# Designing a minibinder against an Enterococcus nucleic acid-binding protein

An exposed strand edge needs hydrogen-bond partners, nonpolar side chains need cover from water, and charged groups need compatible neighbors. This site, on an Enterococcus nucleic acid-binding protein (possibly a single domain), presents all three problems. The 69-residue binder pairs its first strand with the target's strand around W148 and lays its second helix across the adjoining surface.

Target sequence: MKWSLQELSKYRGTPLEFDETLDVAELLRQKDSMIQNADPVRVVGFIAPSEDSYILHYKLETVLDIPSTRSLELVRYPLSFSVDELFMTPEQFQKRSDEVEAHDVLLIETQTIDLDESVADNIVLSIPLQILTEEEQEGKELPSGQGWTVLSQEQYQEEMEQEQETKVDPRLAKLSDLFKEDNE

Starting binder: GPPPILFLKIEDPKGEMEYVFLNEMHKYPDLEELERLIKEKMKTAGGVQYMFLKRALNVAKILRRRRKQ

Predicted starting complex, target first:
């Protein structure tokens, strides 16, 4: 499902509301081959055109069939969340407010906004990198291999404390910002 | 509750360790470099380790495509 910008021009000042069921299982498999299947995705929301941008907001609901990252056993993984996206044409982007960060904008280069692509991208991005069965959740082993390991927050903090004693790591500033927000 | 906070500690070609905040991978400065590091580690990974790295790679690819640069 997609809209042309010409089609959307009629809803300037009045959002185009939608309640759709999308079949994106094949598109999801193309973006992440670990996704075996997906139920039809219910999306309820709106697209709001303005002079400056296009705002897409929706809630999605689905269930994915994904292998556990520990055992490869297939897990039924339910998803339910909201998406907020800001689209701009190249002209709108050049005139954008200083308060709008470039990385927060999706550029419209095809004169269309594609809901299926937005939904598929956001589903893939929302999946936790570690997925466990109910039985596996008690183990909580983190993945590792040659030249890489996954660290918990506590393990990362311990390593950063040791590194601060020997050298500076610029990534610590990002972690400190998260602690201030999470602890409040 | 909220999803667990996870970091990827990954060795670069010089043998130095990079730390990637997996919960906010979109903030990582050089997604092309990250893709390259992940692909290199996939060469010696199997089973569940390979699947984890492949999923991280797919996330990095999506995020890079959505960037304007």
């Amino acid at each position: 499902m997609k809209w042309s910008l010409q089609e959307l021009s009629k809803y300037r000042g009045t959002p185009l509301e939608f309640d759709e069921t999308l079949d994106v299982a094949e598109l999801l498999r193309q973006k992440d081959s670990m996704i075996q299947n997906a139920d039809p995705v219910r999306v309820v929301g709106f697209i709001a055109p303005s002079e400056d941008s296009y705002i897409l907001h929706y809630k999605l609901e689905t269930v994915l069939d994904i292998p556990s990252t520990r055992s490869l056993e297939l897990v039924r993984y339910p998803l339910s969340f909201s998406v907020d996206e800001l689209f701009m044409t190249p002209e709108q982007f050049q005139k954008r407010s200083d308060e709008v960060e470039a990385h927060d904008v999706l550029l419209i280069e095809t004169q269309t906004i594609d809901l299926d692509e937005s939904v598929a991208d956001n589903i893939v991005l929302s999946i936790p990198l570690q997925i466990l069965t109910e039985e596996e959740q008690e183990g909580k082993e983190l993945p590792s291999g040659q030249g890489w390991t996954v660290l918990s927050q506590e393990q990362y903090q311990e390593e950063m404390e040791q590194e601060q004693e020997t050298k500076v790591d610029p990534r610590l500033a990002k972690l400190s910002d998260l602690f201030k927000e999470d602890n409040e | 509750g909220p999803p667990p906070i996870l970091f990827l500690k990954i060795e670069d070609p010089k043998g130095e360790m990079e730390y990637v905040f997996l919960n906010e991978m979109h903030k990582y400065p050089d997604l092309e470099e990250l893709e390259r590091l992940i692909k290199e580690k996939m060469k010696t990974a199997g089973g569940v380790q390979y699947m984890f790295l492949k999923r991280a790679l797919n996330v990095a690819k999506i995020l890079r495509r959505r960037r304007k640069q």

All structures and binding effects here are model predictions, not experimental findings. Substitutions always refer to the binder, and each variant is built on and compared with the baseline, the best design so far.

## The second helix and the paired strand

Does I62V, in the second helix, give better predicted affinity than the baseline?

Result: No, predicted affinity is about equal, and I62 stays. Isoleucine rests against target D121, V124 and L125. Valine, one carbon smaller, loses V124, which suggests that this contact contributes little.

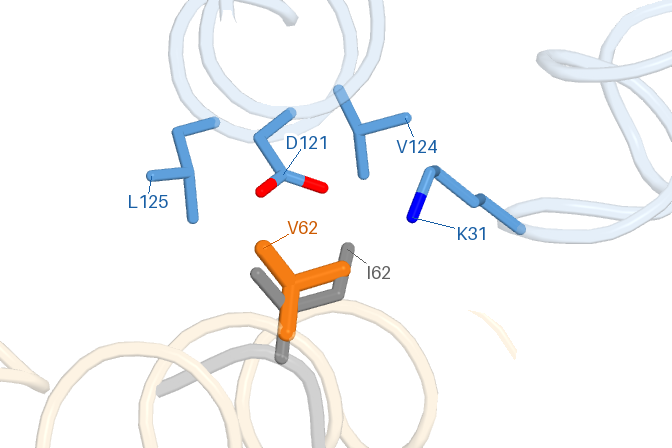
I62V near target D121, V124 and L125, with the old side chain gray, the new one orange and target residues blue. In every panel, a dashed line is a polar contact in that particular model; only those that persist from model to model count as bonds in the text.

Is E11H/R66H predicted to gain affinity?

Result: No, computed affinity drops sharply, and the pair is discarded. In the baseline, E11 on the first strand bonds backbone to backbone with target G147, while helical R66 forms salt bridges with target E85 and D121. Histidine, shorter and mostly neutral, is a plausible misfit for those acids. However, the variant yields no reliable bound structure, and neither substitution can be singled out.

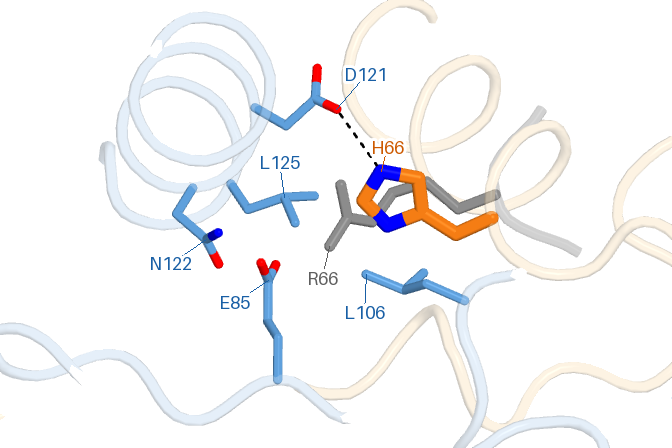
R66H near target E85, L106 and D121.

Is the target expected to be bound less tightly after F7W, in the first strand?

Result: No, more tightly in the model, and F7W enters the baseline. Like phenylalanine, tryptophan lies against target Y156 and keeps the backbone hydrogen bond to L151. It also hydrogen-bonds to target Q153, although binder I5 loses its backbone bond to that residue. The likely advantage is a broader ring that carries its own hydrogen-bond donor.

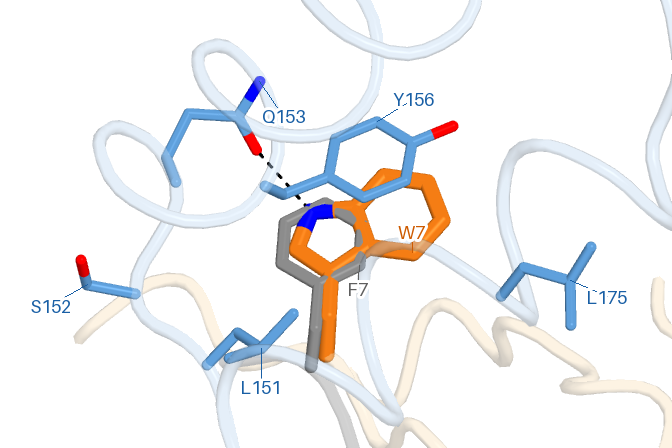
F7W near target L151, Q153 and Y156.

## The nonpolar surfaces around the target's strand

Does Y19W/L22Y make the binder stick better in the model?

Result: No, predicted binding is much worse, so both original residues remain. Y19, on the second strand, covers target L151, Y156 and M160 and hydrogen-bonds to E159. Tryptophan keeps the packing but loses that bond. In the following loop, tyrosine touches target L129 as leucine does. The missing hydroxyl at 19 or the added bulk at either position could be responsible.

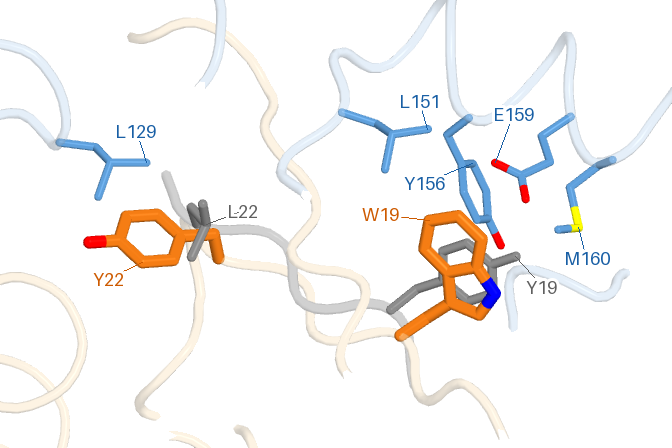
Y19W/L22Y near target L129, Y156, E159 and M160.

Does F52L, in the second helix, make the modelled association less stable?

Result: Yes, it is predicted to be less stable, and F52 is kept. Phenylalanine sits among target L129, P143 and V150. Leucine picks up target T69 but loses V150, while binder L22 and R55 also give up contacts. The smaller side chain probably fills this nonpolar patch less completely.

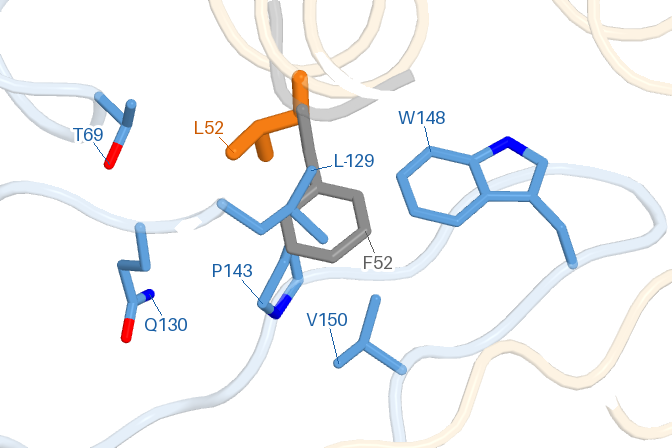
F52L near target T69, L129, P143 and V150.

Does I10V/E16I give better predicted affinity than the baseline?

Result: No, predicted affinity is far poorer, and the baseline stands. On the first strand, valine still meets target W148 as isoleucine does. Position 16, on the second strand, has no consistent target contact before or after. Binder K68 even gains a salt bridge to target E109, so the contacts leave this loss unexplained.

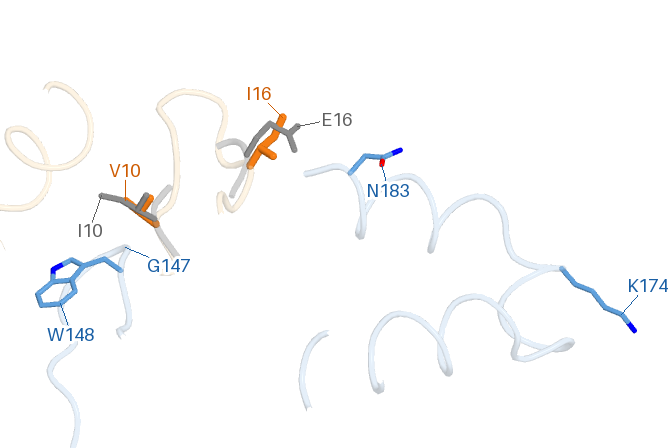
I10V/E16I, with target G147, W148, K174 and N183.

## The helices and their target contacts

Is L53I/N58K, in the second helix, predicted to gain affinity?

Result: No, it greatly reduces computed affinity and is dropped. Either residue at 53 touches target W148. N58 only grazes target K31, D32 and S33, whereas lysine hydrogen-bonds to the K31 backbone. Binder R55 also shifts its hydrogen bond from the backbone of target P128 to that of V124. Isoleucine branches close to the backbone and suits helices less well than leucine, one possible cost that this pair cannot isolate.

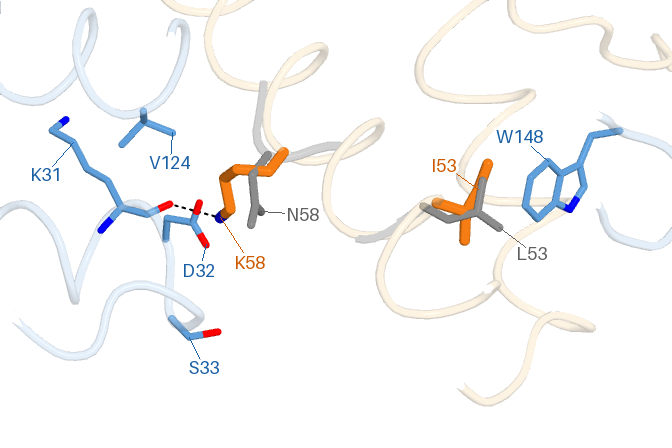
L53I/N58K near target K31, D32 and W148.

Is the target expected to be bound less tightly after K41Y/Q49V?

Result: Yes, less tightly in the model, so neither is adopted. In the first helix, K41 lies against target G147 and W148, while tyrosine keeps only W148. In the second, valine retains Q49's contact with target W148 and adds P143. Binder I10 loses its contact with that tryptophan, suggesting that these more hydrophobic residues disturb the fit around it.

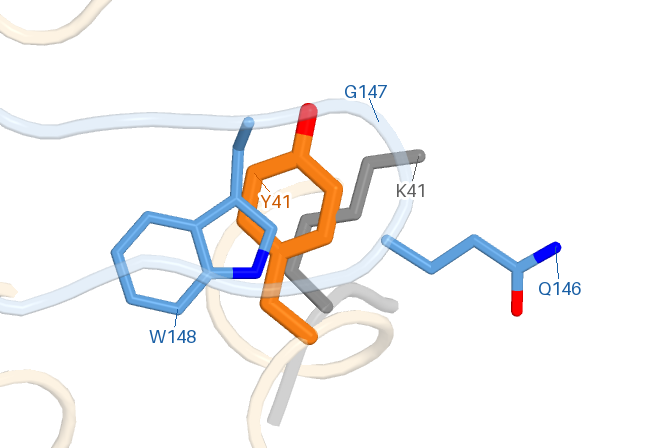
K41Y near target Q146, G147 and W148.

Does V59Q/R65K, in the second helix, make the binder stick better in the model?

Result: Yes, predicted binding improves, and both join the baseline. V59 simply touches target L125. Glutamine keeps that contact, adds V124 and hydrogen-bonds to the backbone of V124 and I127. R65 has a salt bridge to target D121 but sits near the like-charged K31, and lysine here makes neither contact. Satisfying the target's backbone is an attractive explanation, though relief of repulsion may also contribute.

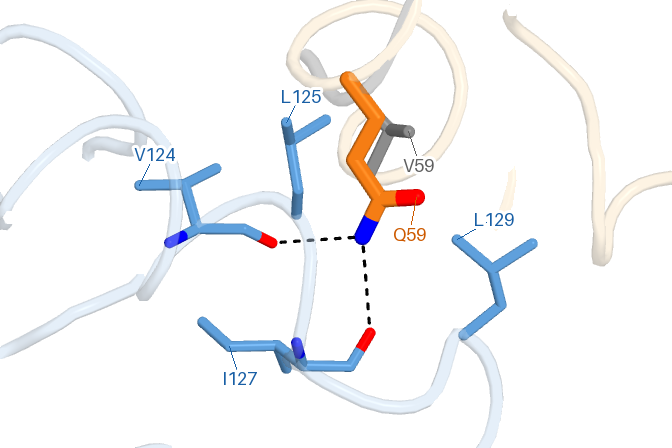
V59Q near target V124, L125 and I127.

## The strand's leading loop and the second helix

Does I5L, in the loop before the first strand, make the modelled association less stable?

Result: No, predicted stability is about the same, and I5 stays. Both isomers rest against target Q153, and leucine restores the backbone hydrogen bond to it. That bond comes and goes across variants and seems to matter little.

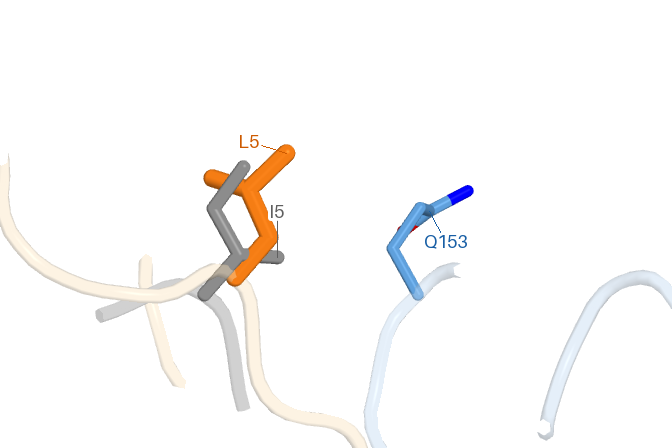
I5L beside target Q153.

Does N58S/R66K give better predicted affinity than the baseline?

Result: No, predicted affinity is much poorer, and both are set aside. Serine goes beyond N58's glancing contact, bonding to the backbone of target K31 and touching D32. Lysine keeps R66's salt bridge to target E85 but loses D121. Arginine's broad guanidinium group may be needed to span both acids, which would also fit the histidine variant. Yet both replacements at 58 also occur in much weaker pairs, so the cause remains uncertain.

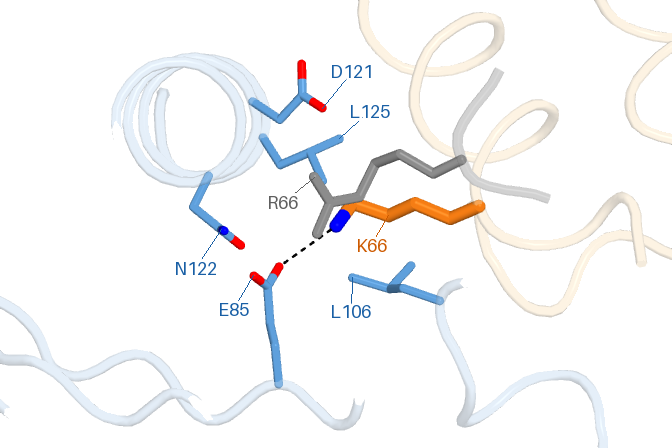
R66K near target E85, D121 and L125.

Is F52Y predicted to gain affinity?

Result: No, computed affinity falls steeply, and F52 remains. Tyrosine preserves the contacts with target L129, P143 and V150 and adds Q130, but its hydroxyl finds no target hydrogen bond. Burying an unpaired polar group is a likely cost. Together with F52L, this suggests that the patch prefers a large, wholly nonpolar ring.

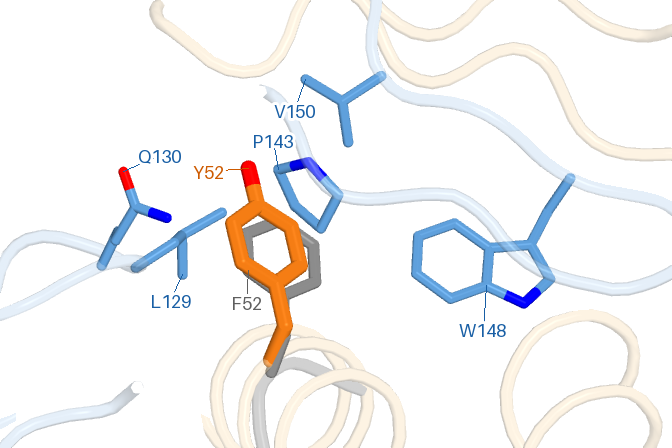
F52Y near target L129, Q130, P143 and V150.

## The first helix and the second strand's surroundings

Is the target expected to be bound less tightly after L22A/T44I?

Result: Yes, far less tightly in the model, and the baseline is unchanged. Alanine still touches target L129, with less surface to offer than leucine. In the first helix, isoleucine presses against target Q146, which threonine only brushes. Binder F52 loses target V150, as it does with Y19W/L22Y. Leucine at 22 may therefore be the size that keeps F52 seated, though neither variant tests it alone.

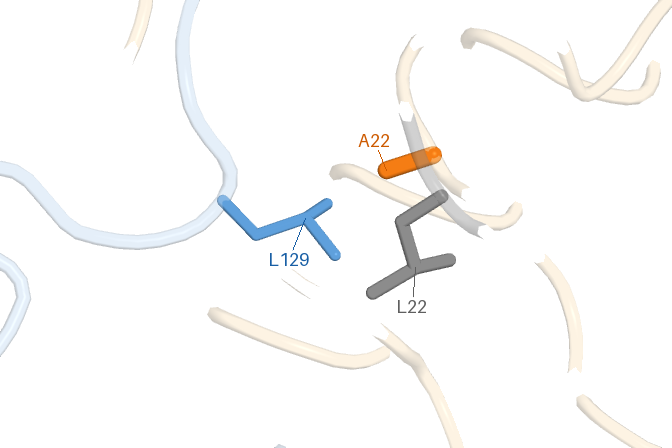
L22A beside target L129.

Does K41A make the binder stick better in the model?

Result: No, predicted binding stays roughly where it was, and K41 is retained. Alanine loses target G147 but still touches W148. Lysine's charge and length appear dispensable, so the K41Y/Q49V penalty more likely reflects tyrosine's bulk or the valine at 49.

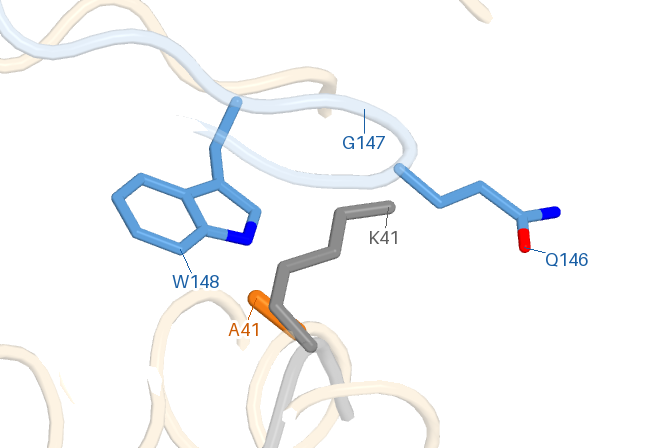
K41A near target G147 and W148.

Does E18H/E35I make the modelled association less stable?

Result: No, it is predicted to be more stable, and both are adopted. Neither position 18, on the second strand, nor 35, in the first helix, consistently touches the target before or after. Elsewhere, binder F52 gains target W148, and binder K65 forms a salt bridge with target D121. Removing two negative charges may help against an acidic target, but direct contacts at the substituted positions cannot explain the gain.

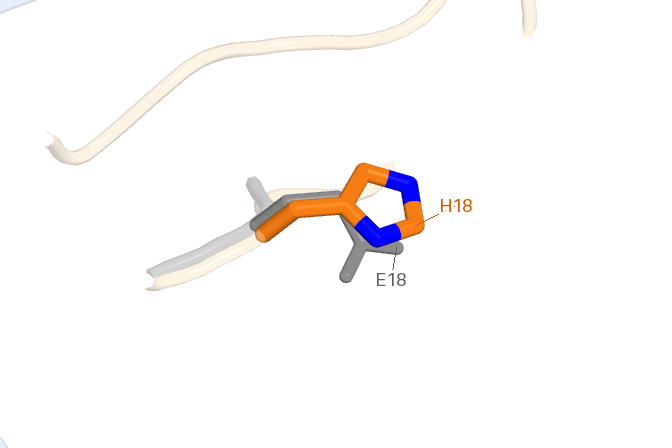
E18H, with no target residue close enough to be drawn.

## What the target asks of a binder

The best design carries F7W/E18H/E35I/V59Q/R65K and is predicted to bind far better than the starting binder.

Final binder: GPPPILWLKIEDPKGEMHYVFLNEMHKYPDLEELIRLIKEKMKTAGGVQYMFLKRALNQAKILRKRRKQ

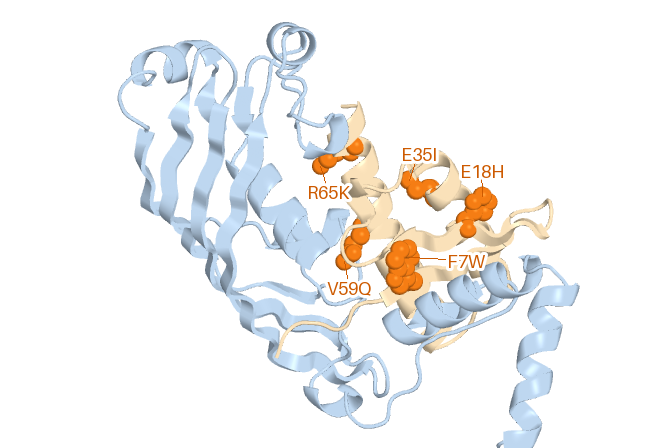
The whole final complex, with the target pale blue, the binder pale orange and side chains that differ from the start as orange spheres.

The predictions favor a binder strand whose positions 7, 9 and 11 pair with the backbone of target L151, T149 and G147. Tryptophan suits position 7, offering both a ring and a hydrogen-bond donor. Phenylalanine suits 52, among target L129, P143, W148 and V150. Binder L8, I10, Q49 and L53 surround target W148, while binder R55 pairs with target D32.

Evidence from paired substitutions is less certain. It favors glutamine at 59 for the target's exposed backbone, arginine at 66 for target E85 and D121, tyrosine at 19 for target E159, leucine at 22, and fewer acidic residues across 18 and 35. Positions 5, 41 and 62 tolerate the aliphatic replacements tried.

The predictions argue against shrinking F52 or adding a hydroxyl to it, and for caution in reshaping the packing around target W148 or replacing binder N58 or R66.